Redesigning a minibinder against an Acidobacteriota SHSP domain

The starting design is a 70-residue minibinder that lays two helices against an SHSP domain-containing protein from an Acidobacteriota bacterium. Every structure here is a model, and every effect on binding comes from a computed score rather than a measurement.

Target sequence: MECTKMTERVPIRKPTSIFDQLREMQDRVTQRAYEISEQNGGASGSDLENWTRAERELVWKPAFELSEKDGQFQLEAAIAGVEAKDIHVEVTAEDIVLTADTQHRHSERKGMVHYCEFVTGKMFRSIHLPKKIDPDKVKAEFKNGLLRLTAEIAEEARTKKRKRQAA

Starting design: MKKLKRRLRRALSRIIFRMFKRGFREFFEELEREGFSDEEKMRLALKFLREMYKFKDKALEFLAEMEKEQ

Backbone model:
């Protein structure tokens, strides 16, 4: 990675507001599913499909890859159309949560929109880790629409006291 | 038999949707009431969502299989 490229660091935060964000997101999806049902005149057999449609309209879930090498997890997520400052990463020992507000708004467009496949809501992706990590040793960078995150897998803390002394 | 299966599918879909609508709200309210830390609330909410979405996917598969029977 060359230093002259626009690689931006993304701050890592511990959970402070993700619970409220999850609740709000689920409320919005539920309400939207109800609205879709009313628009269809309550068509039978479509309630769960309306739920799935609402989720797809309101929650952008970027593709990701999680791999493991040399005691670390490496995560890559494809997040096009956002800036690094709008990406929020919250971590625990067991989970990584990515959120971002989308940059796409129809209010900036004049004229008739014939088709739009953009997700109008929030980017949200949660990853449950197969091994615990040290939440204080997570780094994330964003470049060219790719978020790259590394997280150190927790050592055998019950037997590795030297690690605590060196920190 | 097709008419009965359509009625059953509709009823199941509606019941499951109502369960999700109420269940998410009540689950999040209960976690708030219990006074868990932010990390604990995040962990529990994420686990709940994973399990509920697995259930939703299985329900959709089941309903789709009912529709395909001729």
């Amino acid at each position: 990675m060359e230093c002259t490229k626009m690689t931006e660091r993304v701050p890592i935060r511990k959970p402070t507001s993700i619970f409220d964000q999850l609740r709000e997101m689920q409320d919005r999806v539920t309400q939207r599913a109800y609205e879709i049902s009313e628009q269809n005149g309550g068509a039978s057999g479509s309630d769960l499909e309306n739920w799935t449609r609402a989720e797809r309209e309101l929650v952008w879930k970027p593709a990701f890859e999680l791999s493991e090498k040399d005691g670390q997890f490496q995560l890559e997520a494809a997040i096009a159309g956002v800036e690094a400052k709008d990406i929020h990463v919250e971590v625990t020992a067991e989970d990584i949560v990515l959120t971002a507000d989308t940059q796409h708004r129809h209010s900036e467009r004049k004229g008739m929109v014939h088709y739009c496949e953009f997700v109008t809501g929030k980017m949200f992706r949660s990853i449950h880790l197969p091994k615990k990590i040290d939440p204080d040793k997570v780094k994330a960078e964003f470049k060219n629409g790719l978020l790259r995150l590394t997280a150190e897998i927790a050592e055998e803390a019950r037997t590795k006291k030297r690690k605590r002394q060196a920190a | 038999m097709k008419k009965l299966k359509r009625r059953l599918r509709r009823a199941l879909s509606r019941i499951i949707f109502r369960m999700f609508k109420r269940g998410f709200r009540e689950f999040f309210e209960e976690l708030e009431r219990e006074g868990f830390s932010d990390e604990e609330k995040m962990r529990l909410a994420l686990k709940f969502l994973r399990e509920m979405y697995k259930f939703k996917d299985k329900a959709l598969e089941f309903l789709a299989e009912m529709e395909k029977e001729q």

Binder helix 1 runs along a mostly helical surface, with S13 at the backbone of target D47 and L48, F17, F20 and F24 around target W51, and F28 and L31 against target F19. Helix 2 sets M42 and L46 between a target helix and the strand bearing V97, while R50 and K56 form salt bridges with target D95 and E55. This design is the current lead until a mutant outranks it.

The first mutant, Y53E in helix 2, ranks about the same as the current lead. The tyrosine hydrogen-bonds to target Q26 and E55 and rests against the latter. Glutamate gives up these contacts and brings a negative charge near E55. That looks costly, and the contacts do not explain why it is tolerated. Y53 stays.

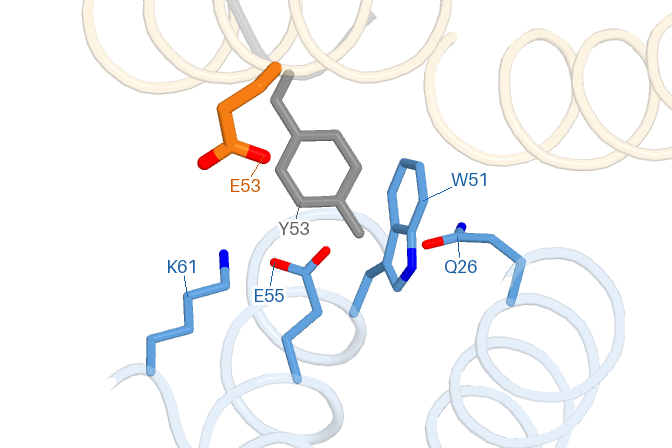
Y53E beside target Q26, W51, E55 and K61, with the old side chain in gray, the new one in orange and target residues in blue. Throughout, dashed lines are the polar contacts of just the one model drawn; a bond that most other predictions lack is treated as absent in the text.

R14E, in helix 1, is predicted to weaken binding. The arginine only grazes target D47, but a glutamate here puts one acid near another, so repulsion is a likely cause. Binder F20 also loses contact with target W51, and binder Y53 loses its hydrogen bond to target Q26.

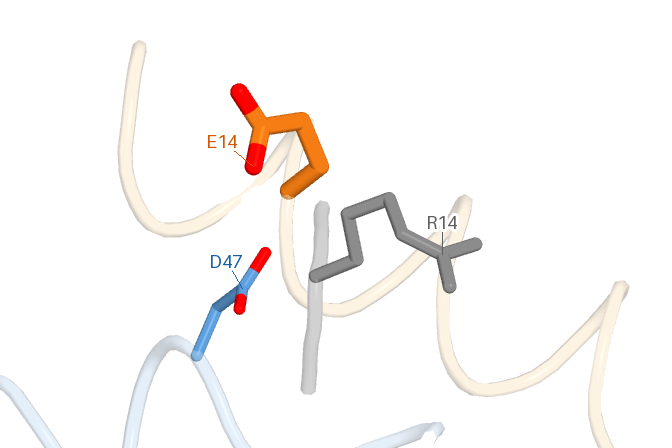
R14E with target D47.

One turn earlier, R10Q leaves computed binding essentially unchanged. Arginine brushes the target loop at S44 and G45, and glutamine settles against S44. A neutral polar side chain seems to serve about as well at this edge, and the current lead keeps R10.

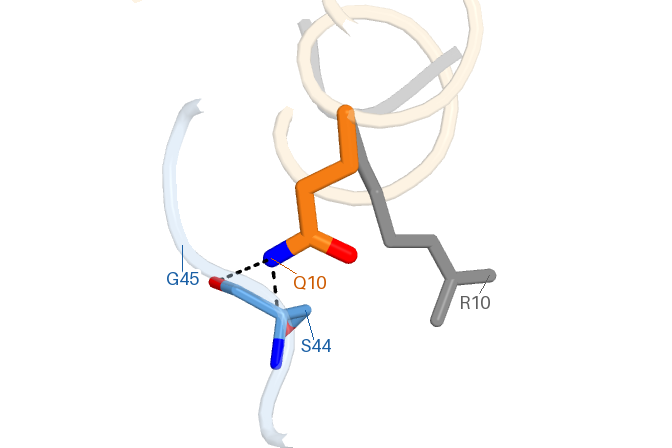
R10Q with target S44 and G45.

The next mutant pairs R9E in helix 1 with L46F in helix 2, and it ranks worse. R9 has no lasting contact with the target, whereas L46 fits among target L22, D95 and V97. The mutant cannot be placed reliably on the target, so its contacts are unknown. A rigid ring may be too bulky for the leucine's space, but the charge reversal could also contribute.

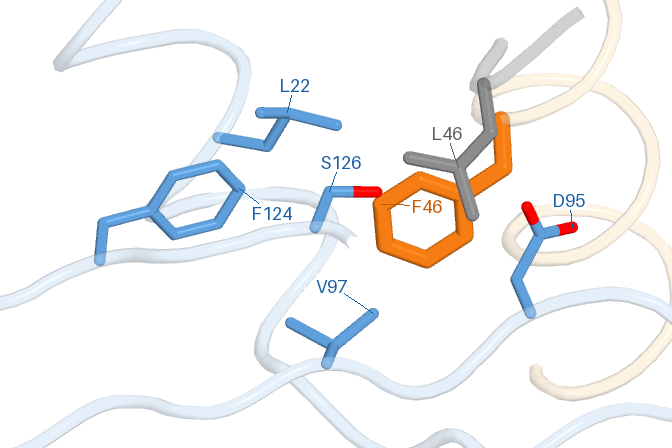
L46F with target L22, D95, V97, F124 and S126.

With S13A in helix 1, computed binding goes down. Serine hydrogen-bonds to the backbone of target D47 and L48, while alanine has no hydroxyl and only skims target G45. Binder F17 also slips off target A33. New contacts elsewhere, including a hydrogen bond from binder R50 to target H128, apparently do not compensate for the missing polar anchor.

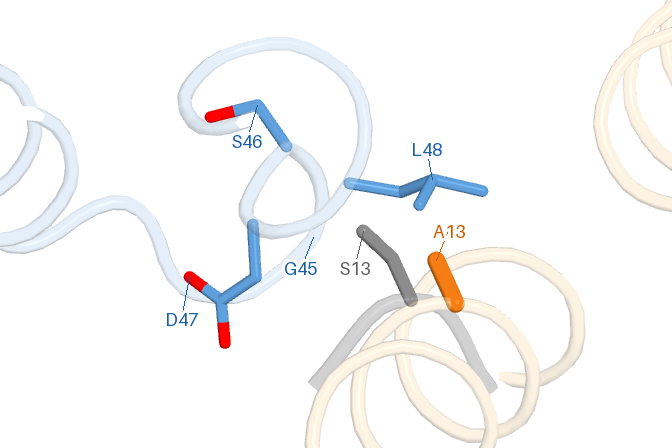
S13A with target G45, S46, D47 and L48.

R50P, in helix 2, is inferior by the score. Arginine forms a salt bridge with target D95 and lies against H128, and proline holds on to neither. Proline also lacks the backbone NH that a helix needs, so distortion may add to the loss of the charge pair. Contacts on helix 1 suffer too, among them the hydrogen bond from binder S13 to target D47.

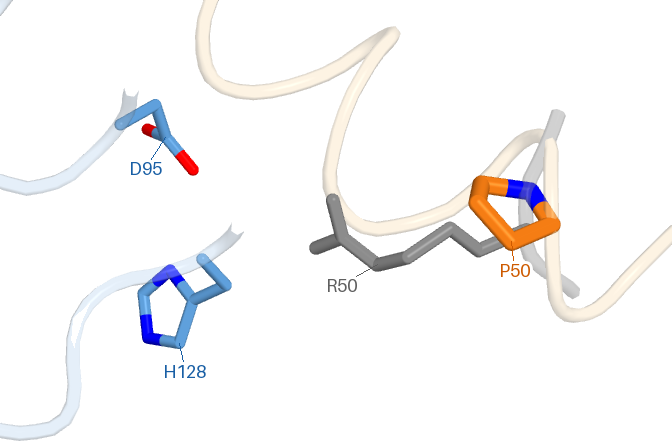
R50P with target D95 and H128.

The F20E mutant is expected to be a weaker binder. In the current lead, this helix 1 ring lies against target L48 and W51. With glutamate, the model finds no trustworthy arrangement of the complex. A plausible reason is the cost of stripping water from a carboxylate to set it against nonpolar side chains.

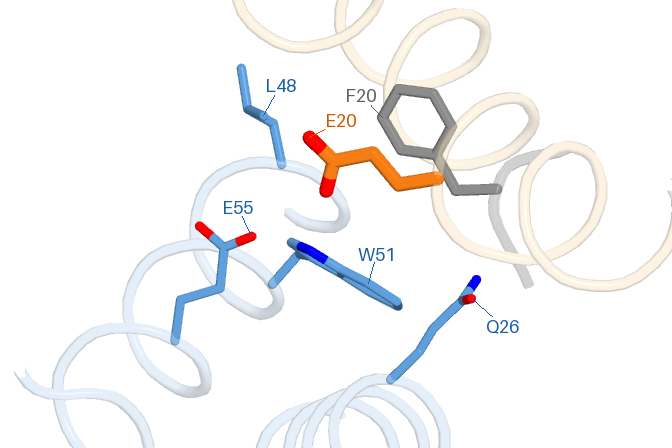
F20E with target Q26, L48, W51 and E55.

Farther along helix 1, F28Y ranks worse. Phenylalanine touches target F19, L22, R23 and Q26, but tyrosine keeps only F19 and R23. Binder F20 and F24 also lose their respective contacts with target L48 and W51. The replacement adds only a hydroxyl, which suggests that this site has little room for extra length or polarity at the ring's tip.

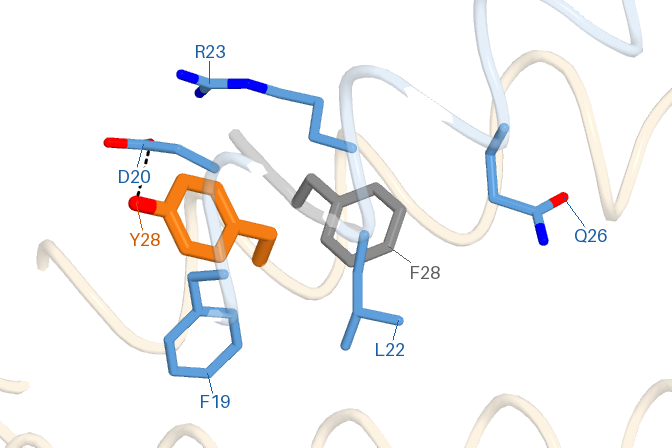
F28Y with target F19, D20, L22, R23 and Q26.

Combining F17I in helix 1 with L46F in helix 2 is predicted to weaken binding. F17 normally spans target A33, Y34, D47 and W51, and L46 meets target L22, D95 and V97. The mutant's position is too uncertain for new contacts to be read. Shrinking one side chain and enlarging the other could each spoil the fit, and this mutant cannot separate them.

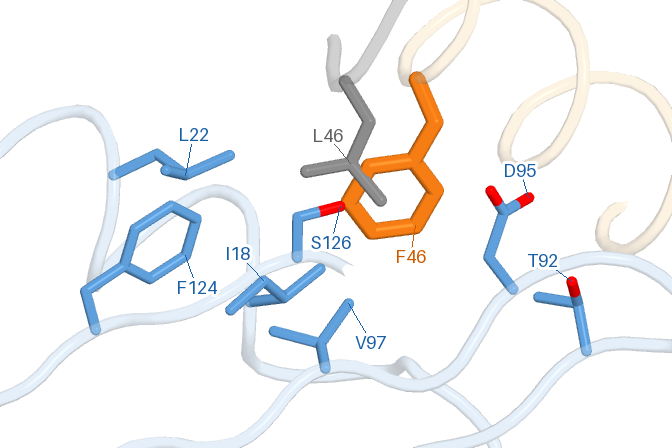
L46F with target I18, L22, T92, D95, V97, F124 and S126.

K56R, in helix 2, is predicted to strengthen binding. Like lysine, arginine lies against target W51 and forms a salt bridge with E55. Its flat guanidinium group may be better suited to meeting an aromatic ring and a carboxylate at once. Nearby, binder R50 gains a hydrogen bond to target H128, while binder Y53 loses its bond to target E55. This mutant becomes the current lead.

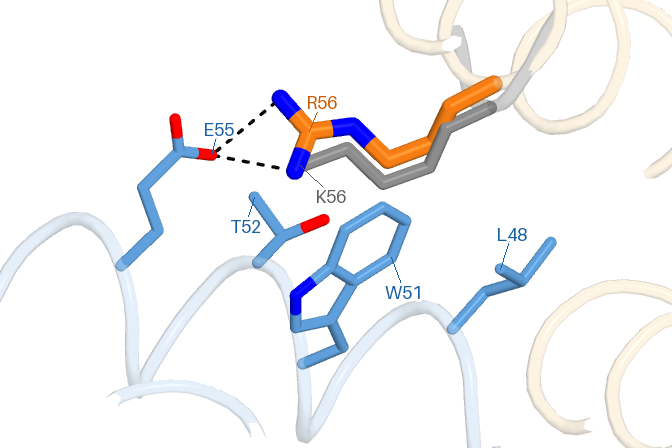
K56R with target L48, W51, T52 and E55.

When L31V is added near the end of helix 1, computed binding goes up. Valine touches target F19 just as leucine does. Elsewhere, binder F28 leaves target Q26, binder R43 leaves target E94, and binder E32 loses a salt bridge with target R23. A smaller nonpolar side chain evidently suffices, though these losses do not explain the gain. L31V joins K56R in the current lead.

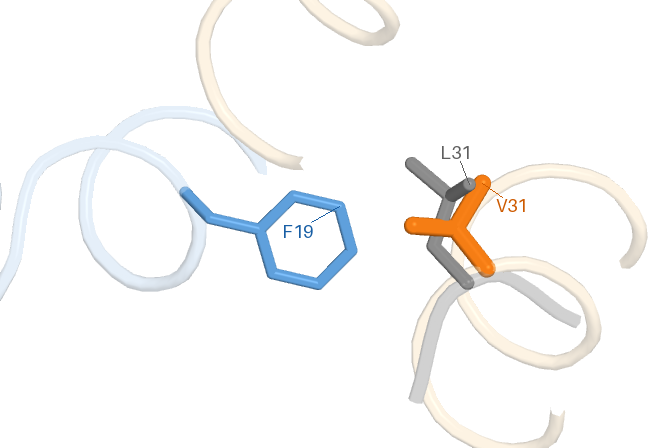
L31V with target F19.

The double mutant carrying R25P in helix 1 and M42A in helix 2 is superior by the score. Neither residue at position 25 makes a persistent target contact. M42 reaches target P15, I18, T92 and V97, whereas alanine touches only I18. However, binder L46 now meets target I18, binder R14 meets target D47, and binder Y53 rests on target Q26. Removing bulk may let the binder settle differently, or proline may bend helix 1, but neither replacement can be credited alone. Both are carried forward.

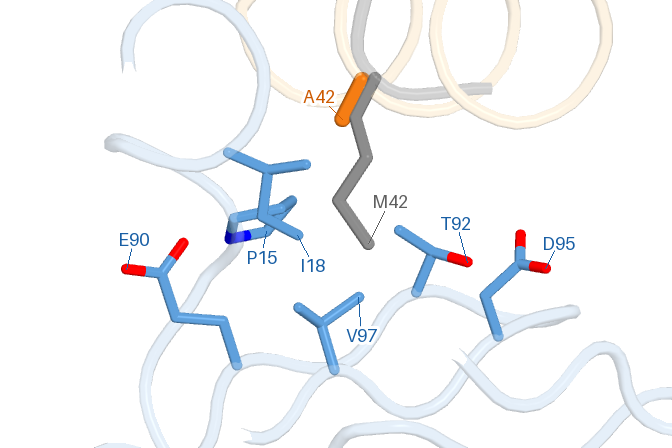
M42A with target P15, I18, E90, T92, D95 and V97.

Against this current lead, F20Y ranks far worse. Either ring contacts target W51, so little changes locally. Two turns away, however, binder S13 loses its hydrogen bonds to target S46 and to the backbone of D47 and L48. Accommodating the added hydroxyl may shift helix 1 enough to release that anchor. Together with F20E, this suggests that position 20 needs to be nonpolar.

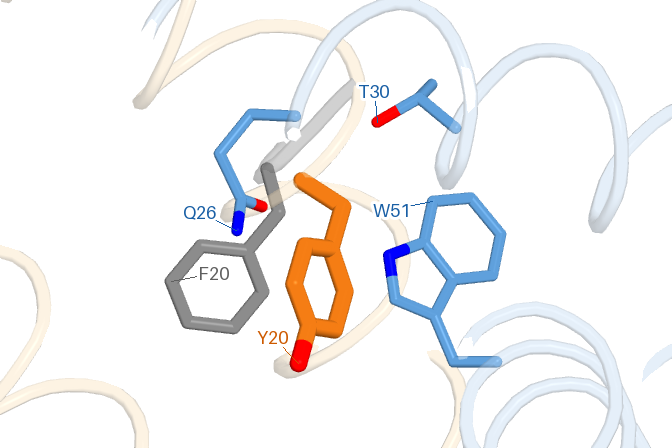
F20Y with target Q26, T30 and W51.

D38R, at the start of helix 2, makes no appreciable difference to predicted binding. Aspartate and arginine both lean on T16 in a target loop, although binder E32 loses contact with target F19 in the mutant. Charge seems to matter little beside this neutral threonine. The current lead keeps D38.

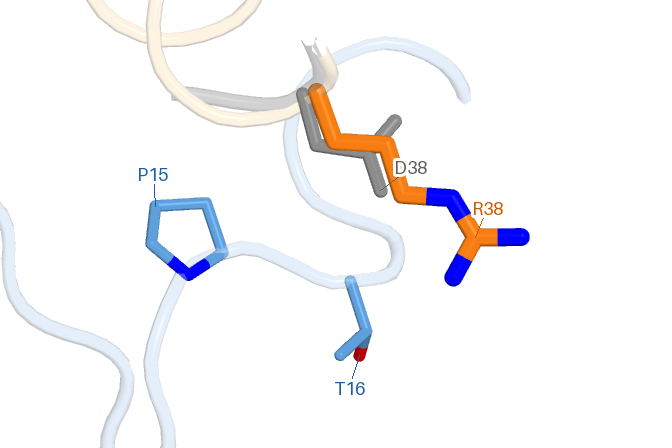
D38R with target P15 and T16.

With F17I alone, computed binding goes down sharply. In the current lead, the ring reaches from target T30 and A33 across to D47 and W51. Isoleucine keeps D47 and W51 and picks up L48, but no longer reaches T30 or A33. Binder S13 again loses its hydrogen bonds to target S46, D47 and L48. The shorter, branched side chain probably cannot bridge the two target helices and hold helix 1 in place.

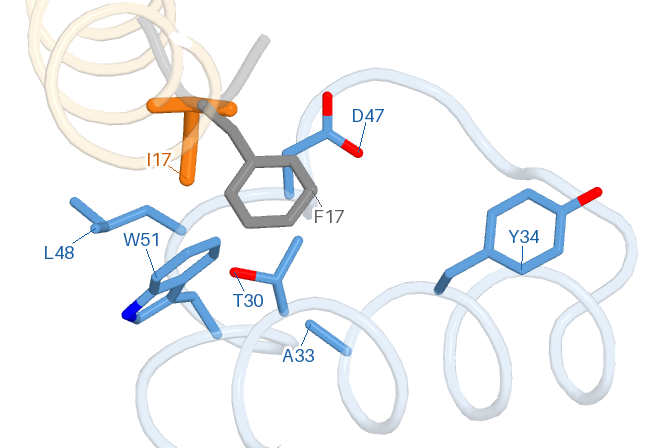
F17I with target T30, A33, Y34, D47, L48 and W51.

A mutant with F17Y and F28V, both in helix 1, is expected to be a much weaker binder. Y17 retains target D47 and W51 but loses T30 and A33, while V28 retains target F19 and R23 but loses L22. The hydrogen bonds of binder S13 disappear as well. The resemblance to F17I points toward position 17, although the effects of the two replacements cannot be untangled.

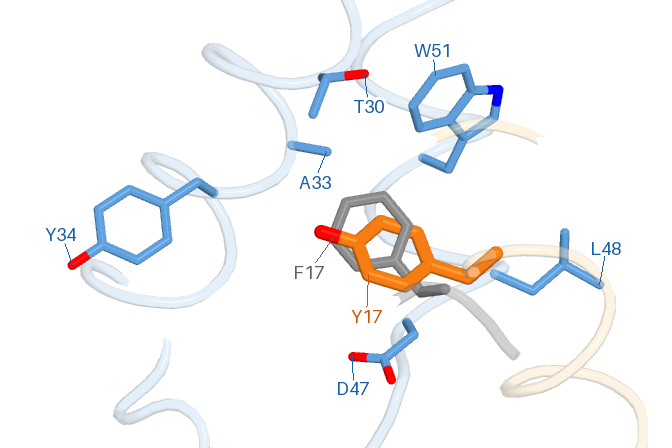
F17Y with target T30, A33, Y34, D47, L48 and W51.

The best design overall carries R25P, L31V, M42A and K56R. It ranks far better than the starting design, and its interface is predicted with confidence.

Final design: MKKLKRRLRRALSRIIFRMFKRGFPEFFEEVEREGFSDEEKARLALKFLREMYKFRDKALEFLAEMEKEQ

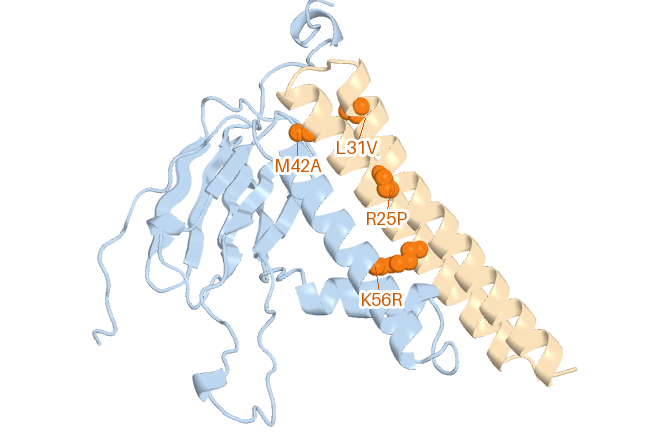
The final complex, with the target in pale blue, the binder in pale orange and the side chains that differ from the start as orange spheres.

Against this target, the predictions favor a helix that combines nonpolar rings with a small polar anchor. On the binder, that means serine at 13 to hydrogen-bond with the backbone of target D47 and L48, phenylalanine at 17 and 20 around target W51, and phenylalanine at 28 against target F19, L22 and R23. These positions appear coupled, since replacing a ring at 17 or 20 can undo the serine's hydrogen bonds.

On helix 2, the predictions favor arginine at 50 and 56, facing target D95 and E55. Leucine is the safer choice at 46, though phenylalanine is tried there only alongside other replacements. Valine is preferred to leucine at 31 on helix 1, and alanine at 42 is supported only together with proline at 25. Binder positions 10, 38 and 53 each tolerate the one replacement tried. The changes to avoid, by these predictions, are an acid at 14 or 20, tyrosine at 20 or 28, a shorter branched side chain at 17, proline at 50, and removal of the hydroxyl at 13.